Q: What is the target, and where does the binder sit on it?

A: It is a rhodanese-related sulfurtransferase from Actinomycetes. The site takes in the end of a helix, the loop that follows it and several neighbouring loops. All structures and outcomes here are computed, so they are plausible estimates rather than measurements.

Q: The target sequence is: METTPELAAHLAAARAHFAGRLAFETDVSDAHAALEAGEPGVVLIDTRNREAWDQGHARGAIHLPKPDMPARIPAEFAPGTRFIVYCWGPGCNGATRAGLIISELGYEVKEMIGGFEYWAREGFPVDKVVRDDAGNESVEDGTYPVDPLTSPLPVAGNRIVCDC

The starting design, a 73-residue minibinder, is: DEQMLEWLRRTFERLKELYETGGYRVELRYYRNHLRHYLNMAEVFLKQYPNSPAVGEVERYYREVREILRELQ

The predicted pose of the binder on its target:
Amino acid sequence: METTPELAAHLAAARAHFAGRLAFETDVSDAHAALEAGEPGVVLIDTRNREAWDQGHARGAIHLPKPDMPARIPAEFAPGTRFIVYCWGPGCNGATRAGLIISELGYEVKEMIGGFEYWAREGFPVDKVVRDDAGNESVEDGTYPVDPLTSPLPVAGNRIVCDC
Amino acid sequence: DEQMLEWLRRTFERLKELYETGGYRVELRYYRNHLRHYLNMAEVFLKQYPNSPAVGEVERYYREVREILRELQ
Repeated sequence: METTPELAAHLAAARAHFAGRLAFETDVSDAHAALEAGEPGVVLIDTRNREAWDQGHARGAIHLPKPDMPARIPAEFAPGTRFIVYCWGPGCNGATRAGLIISELGYEVKEMIGGFEYWAREGFPVDKVVRDDAGNESVEDGTYPVDPLTSPLPVAGNRIVCDC
Repeated sequence: DEQMLEWLRRTFERLKELYETGGYRVELRYYRNHLRHYLNMAEVFLKQYPNSPAVGEVERYYREVREILRELQ
């Protein structure tokens, strides 16, 4: 079957689209692996507000809301830093907007697809901030149980159950 | 390149000053995060520019910042 010029142009656009996604997006598991490996120059950014950060955030992330990025990123991070940004989850475009800001500042950036929601549901390490009445901060483990919808069920007494 | 080297020089001086004056204690977690970022970027410089005349200088910064981070663990 011959490919028409119209179909060929559409397929070229599709390839560019999916190549772009692979270039500028990462999933939660790959972001976690990059941090655990200590990949040089990689920084994970939580773009949410302070209340969200305190409730729970990816361990190893730095809190940096979008309005602060133009001033704080050039001041606090070296040229050549590779950012990974996240927001709440798939229904939030805050990380996409952060990616635009950071790229306009001249830094490499990827969006972590799935955001904090999928980070937490996959059971990756989470910190939470607890403040006492005097305003003193402490950081506590806030890691969530693995959500069965995001991973295979653990092995139990029934092998068929484990093959999800 | 020259932008990264300039950043490494200025940031070293600032991180060292905060350590020596005790100013880092205001936000210890923030300070330690910046020490870690510094070490990572010094490694990037040394890997990308192994023949730079500044390699010895950056290696010194790396060692001094790593020692500070170790003491604040």

How do they meet?

A: On the binder's first helix, Trp7 lies against target Phe77, Ala78 and Pro79. From its second helix, Tyr30, His34, His37 and Met41 gather around the same stretch, target Glu76 to Thr81. Binder Val44 touches target Pro40, and binder Arg29 forms a salt bridge with target Asp127. Each step edits the binder and is compared with the parent, the best design so far.

Q: What does Trp7Met do?

A: Predicted affinity decreases sharply. The broad indole ring covers target Phe77 to Pro79, whereas the methionine variant cannot be placed reliably. A slim, flexible chain is probably a poor substitute for that flat surface.

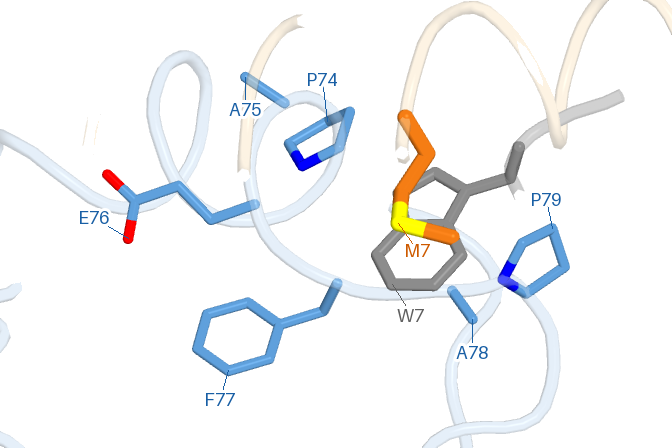
Trp7Met is shown beside target Pro74 to Pro79, with the old side chain gray, the new one orange and target residues blue. In every panel, a dashed line is a polar contact in that particular model; a bond that most other predictions lack is treated as absent in the text.

Q: And His37Tyr, on the second helix?

A: It scores below the parent. His37 nestles against target Phe77 and Thr81 and hydrogen-bonds to the backbone of Ala78. With tyrosine the pose is uncertain; the longer ring may not fit that arrangement.

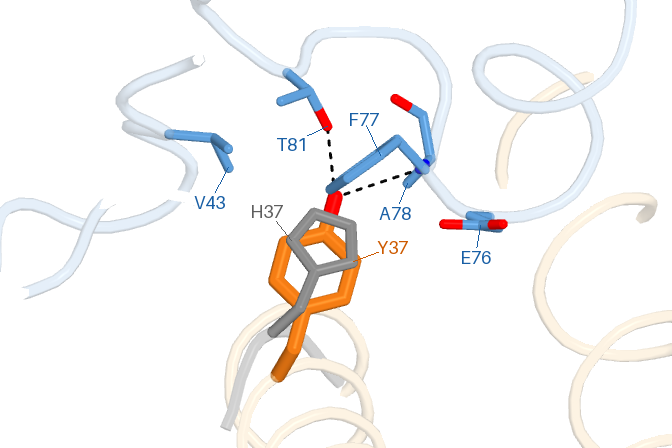
His37Tyr is shown near target Phe77, Ala78 and Thr81.

Q: What about the smaller His37Asn?

A: That scores far below the parent, with no dependable pose. Asparagine can hydrogen-bond, but it likely lacks the reach and ring surface that histidine offers target Phe77 and Ala78.

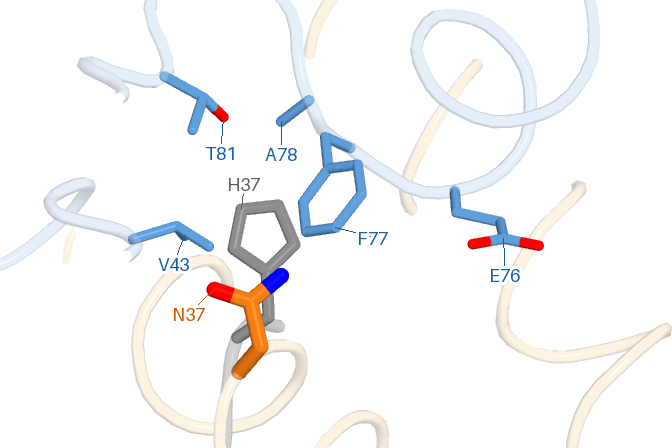
His37Asn appears with target Val43, Phe77, Ala78 and Thr81.

Q: How does Trp7Tyr/His34Asn fare?

A: Predicted affinity decreases greatly, and the binder's placement is unclear. The step shrinks both the ring beside target Phe77 and the side chain resting on target Glu76, so either edit could be responsible.

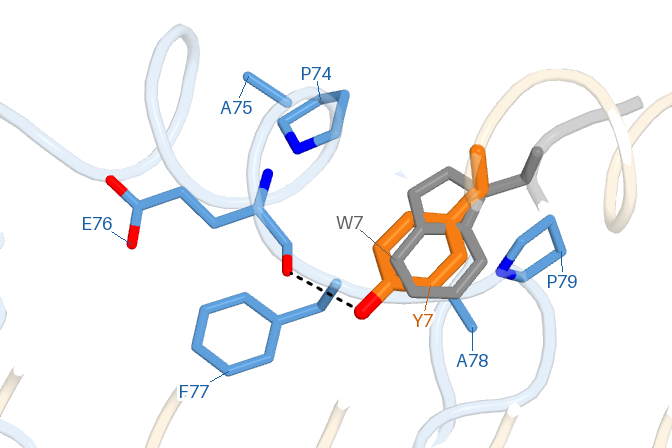
Trp7Tyr is drawn against target Pro74 to Pro79.

Q: And Trp7Asn alone?

A: It scores far below the parent and has no settled pose. A small polar amide presumably cannot replace the indole's nonpolar contact with target Phe77, Ala78 and Pro79.

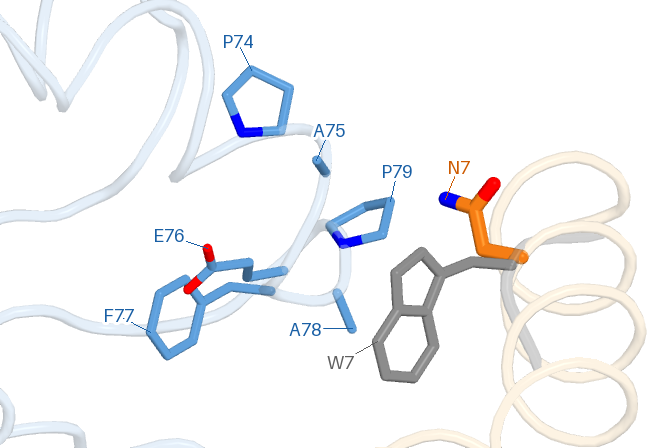
Trp7Asn is laid onto the parent's pose beside target Pro74 to Pro79.

Q: What happens with His37Lys?

A: There is a large decrease in predicted affinity, and no reliable pose. Lysine can donate hydrogen bonds, but its flexible, charged chain seems ill suited to the place histidine fills by target Phe77 and Thr81.

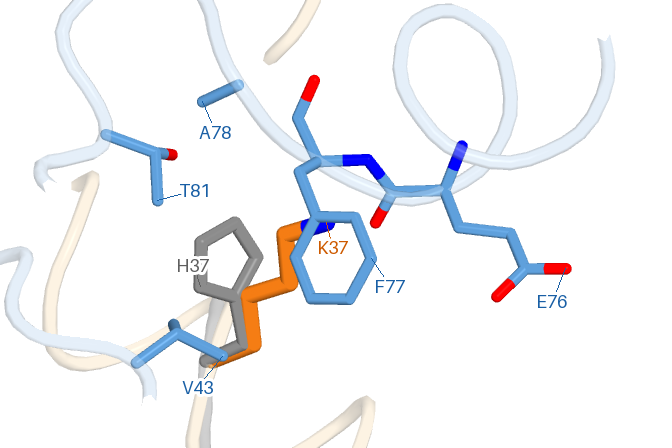
His37Lys is overlaid on the parent's pose near target Phe77, Ala78 and Thr81.

Q: What about Tyr30Leu/Val44Ala?

A: It scores about level with the parent, which stays. Tyr30's hydrogen bond to target Glu76 disappears, and Ala44 only grazes target Pro40. New contacts elsewhere, including binder Met4 against target Ala78, may compensate.

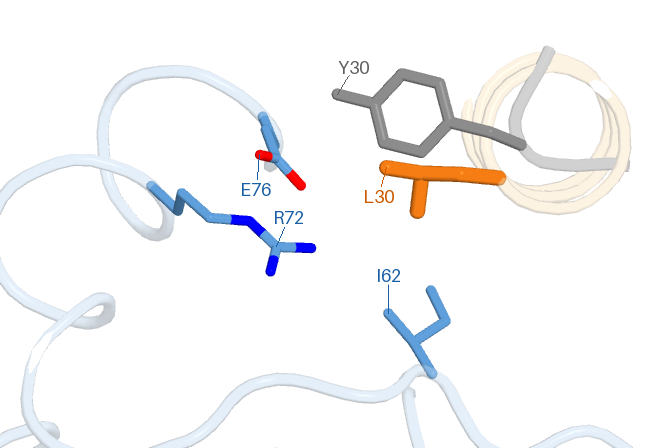
Tyr30Leu is shown with target Ile62, Arg72 and Glu76.

Q: And Met41Arg/Val44Ala?

A: This pair scores far below the parent. Met41 and Val44 originally touch target Ala78 and Pro40, respectively, but the variant has no trustworthy pose. Since Ala44 is tolerated in the previous step, a charge beside nonpolar Ala78 is the likelier cause, though it is not isolated.

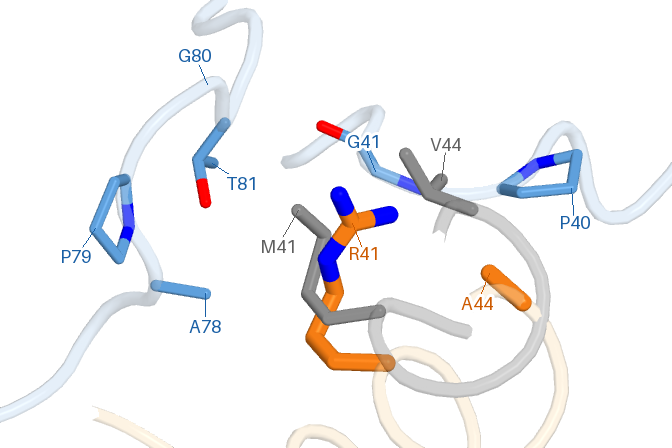
Met41Arg/Val44Ala appears near target Pro40, Gly41 and Ala78 to Thr81.

Q: What does the opposite charge, Met41Glu, do?

A: Predicted affinity decreases steeply, again without a clear pose. The methyl group of target Ala78 probably suits methionine better than a carboxylate, which prefers to stay in water.

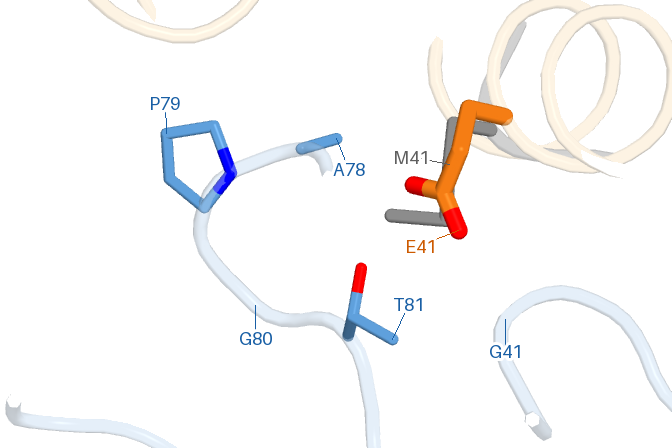
Met41Glu is drawn with target Gly41 and Ala78 to Thr81.

Q: How about Thr11Arg, on the first helix?

A: It scores far above the parent and replaces it. Thr11 has no consistent contact, while the longer arginine reaches target Glu76, where its positive charge may also help. Binder Trp7 gains contact with Glu76 and hydrogen bonds to the backbone of target Pro74 and Ala75, suggesting a better-seated helix, although binder Val44 loses its packing against target Pro40.

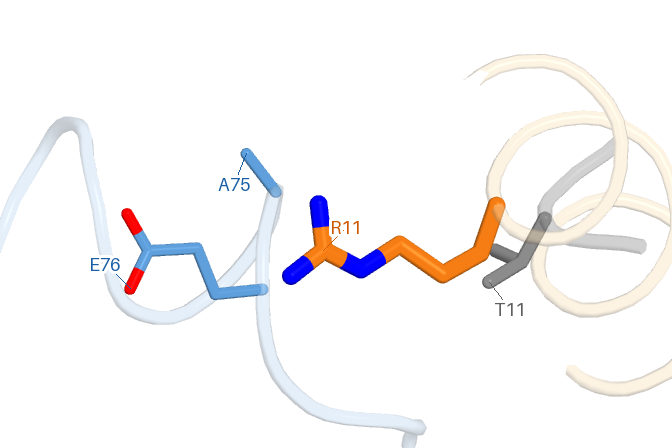
Thr11Arg is shown beside target Ala75 and Glu76.

Q: With Arg11 in place, what does Val26Lys/Asn40Glu do?

A: Predicted affinity increases, and both edits carry forward. Asn40 only brushes target Gly41, whereas Glu40 hydrogen-bonds to its backbone and lies against target Pro40. Binder His37 also gains a hydrogen bond to target Thr81, and binder Met4 meets target Pro79. Loop position 26 has no stable contact before or after, so the contacts point to Glu40, but the pairing leaves the credit open.

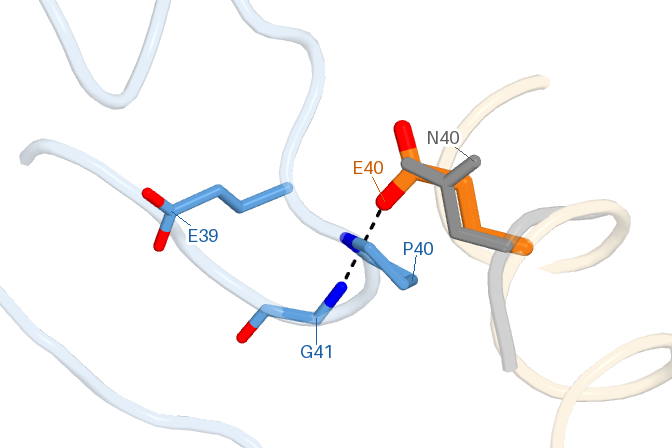
Asn40Glu appears with target Glu39, Pro40 and Gly41.

Q: And Gln3Ser/Arg11Lys?

A: It scores far below the parent. Locally little changes: position 3 still skims target Pro79, and Lys11 still meets target Glu76. However, binder Met4 loses target Ala78 and Pro79, and binder His34's hydrogen bond moves from Glu76's backbone to its side chain. The first helix may shift, through either edit.

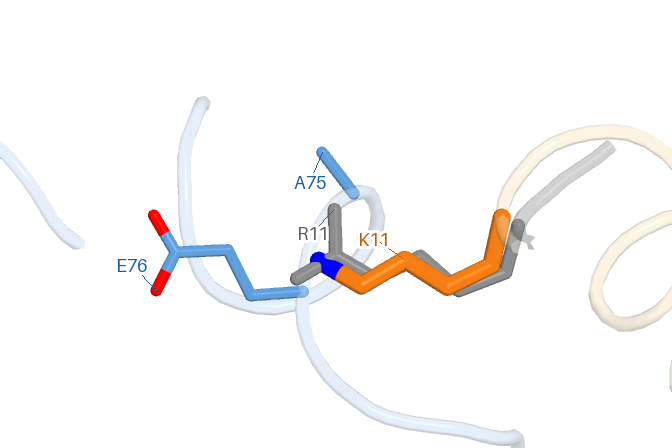
Arg11Lys is drawn near target Ala75 and Glu76.

Q: What about the uncharged Met41Gln?

A: Predicted affinity decreases sharply. Gln41 still touches target Ala78, but binder Met4 loses target Pro79 and binder His37 loses its hydrogen bond to target Thr81. Together with the arginine and glutamate variants, this suggests that polarity itself is unwelcome here.

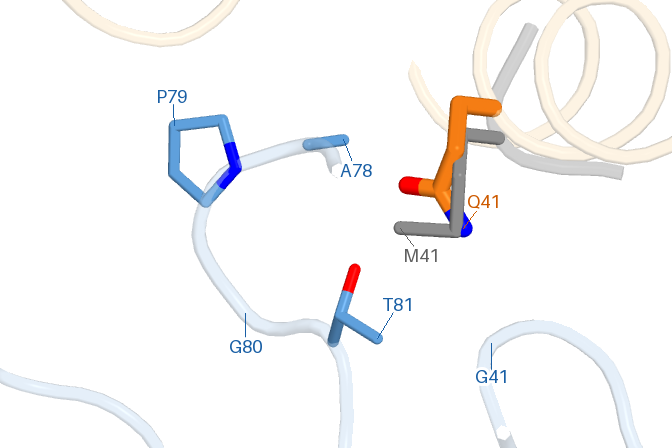
Met41Gln is shown with target Gly41 and Ala78 to Thr81.

Q: How does Trp7Val fare?

A: It scores far below the parent and cannot be placed with confidence. Trp7 by now covers target Glu76 to Pro79 and hydrogen-bonds to the nearby backbone. Valine is nonpolar but has neither the ring nor its NH donor, which probably explains the loss.

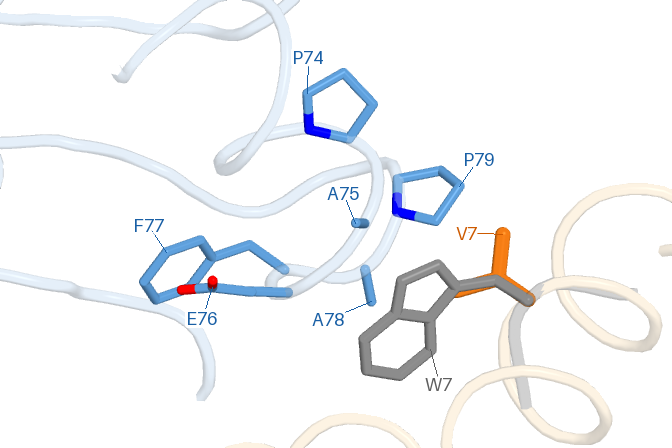
Trp7Val is laid onto the parent's pose beside target Pro74 to Pro79.

Q: And Asn33Leu/Glu40Lys?

A: Predicted affinity is essentially unchanged, so the parent stays. Position 33's contact with target Ile62 loosens, and Lys40 lacks the hydrogen bond to target Gly41. These losses do not explain the level result, which cautions against treating Glu40 as essential.

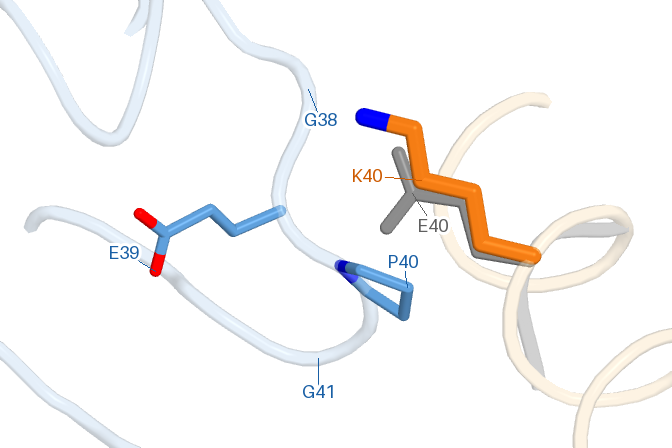
Glu40Lys appears alongside target Gly38 to Gly41.

Q: What does Tyr30Asn do?

A: Predicted affinity increases greatly, making this the parent. Tyrosine's hydrogen bond to target Glu76 gives way to a compact amide that fits against target Ile62 and His63 and bonds to the His63 backbone. The binder's loop also engages: Arg25 pairs backbone to backbone with target Glu137, and the Lys26 backbone bonds to target Arg131. The shorter side chain may let this end settle closer, outweighing losses such as binder Trp7's bond to target Pro74.

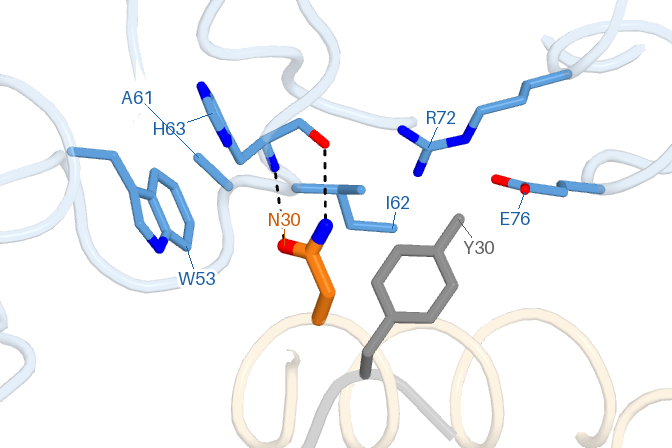
Tyr30Asn is shown among target Trp53, Ile62, His63 and Glu76.

Q: What about Arg11Gln/Asn30Val?

A: That scores far below the parent. Gln11 only grazes target Ala75 and Glu76, while Val30, with no polar side chain to bond to target His63, makes no lasting contact. The loop's bonds to target Arg131 and Glu137 also vanish. Both edits may contribute.

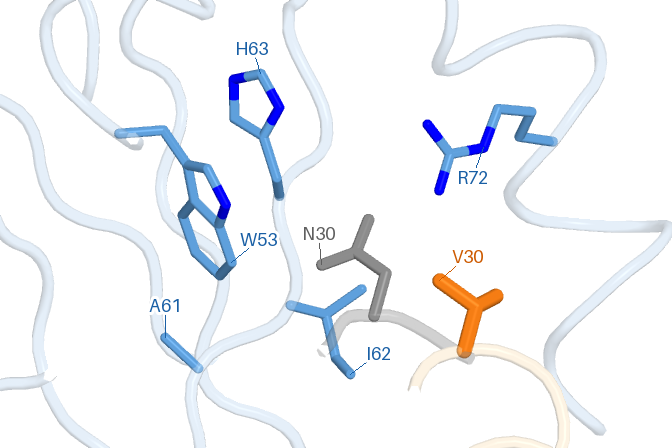
Asn30Val is drawn with target Trp53, Ile62 and His63.

Q: And Glu27Asn, in the binder's loop?

A: It scores about the same and is not kept. Glu27 forms a salt bridge with target Arg50 but also sits near the like charge of target Glu137. Asparagine hardly touches either, so the lost attraction and relieved repulsion may cancel.

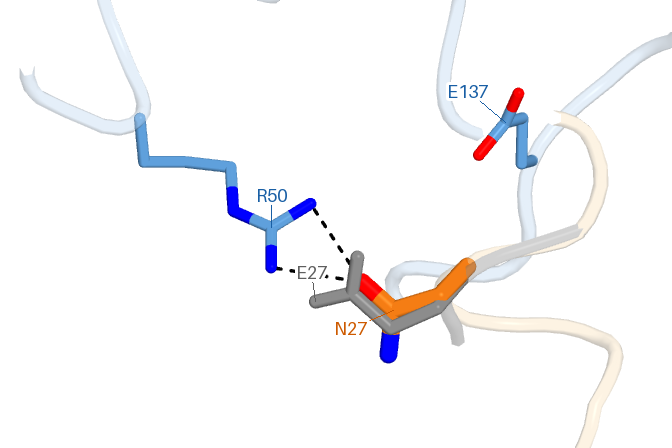
Glu27Asn appears with target Arg50 and Glu137.

Q: How does Leu28Glu/Arg29Trp fare?

A: Predicted affinity decreases. Leu28 rests on target Glu137 and Val139, whereas Glu28 scarcely meets Glu137 and may be repelled by it. Trp29 keeps contact with Val139 but gives up arginine's salt bridges to target Asp127 and Asp141 and its hydrogen bond to target His57. The loop's bonds to target Arg131 and Glu137 go too. Neither edit can be blamed alone.

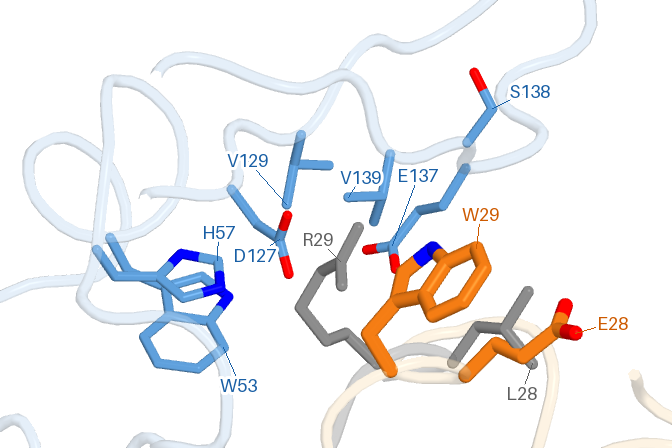
Leu28Glu/Arg29Trp is shown near target His57, Asp127, Glu137 and Val139.

Q: Which design is best overall?

A: The one carrying Thr11Arg/Val26Lys/Tyr30Asn/Asn40Glu, which scores far above the start and has a confidently predicted interface.

Its sequence is: DEQMLEWLRRRFERLKELYETGGYRKELRNYRNHLRHYLEMAEVFLKQYPNSPAVGEVERYYREVREILRELQ

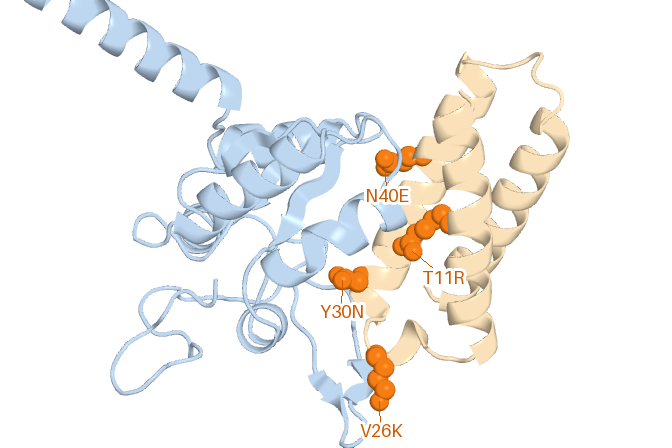
The final complex shows the target in pale blue and the binder in pale orange, with side chains that differ from the start as orange spheres.

Q: So what does this target want from a binder?

A: Around target Glu76 to Thr81, the predictions favor tryptophan at binder position 7 for broad packing and backbone hydrogen bonds, arginine at 11 for reach, histidine at 37 and nonpolar methionine at 41. Further along, they favor a small amide, asparagine, at 30 against target Ile62 and His63, with the binder's loop backbone meeting target Arg131 and Glu137. They also favor keeping binder Leu28 and Arg29, the latter facing target Asp127 and Asp141.

Binder positions 27, 33, 40 and 44 appear more forgiving in the combinations seen. The predictions argue against shrinking Trp7, replacing His37, putting a polar or charged side chain at 41, or assuming that lysine or glutamine can stand in for Arg11.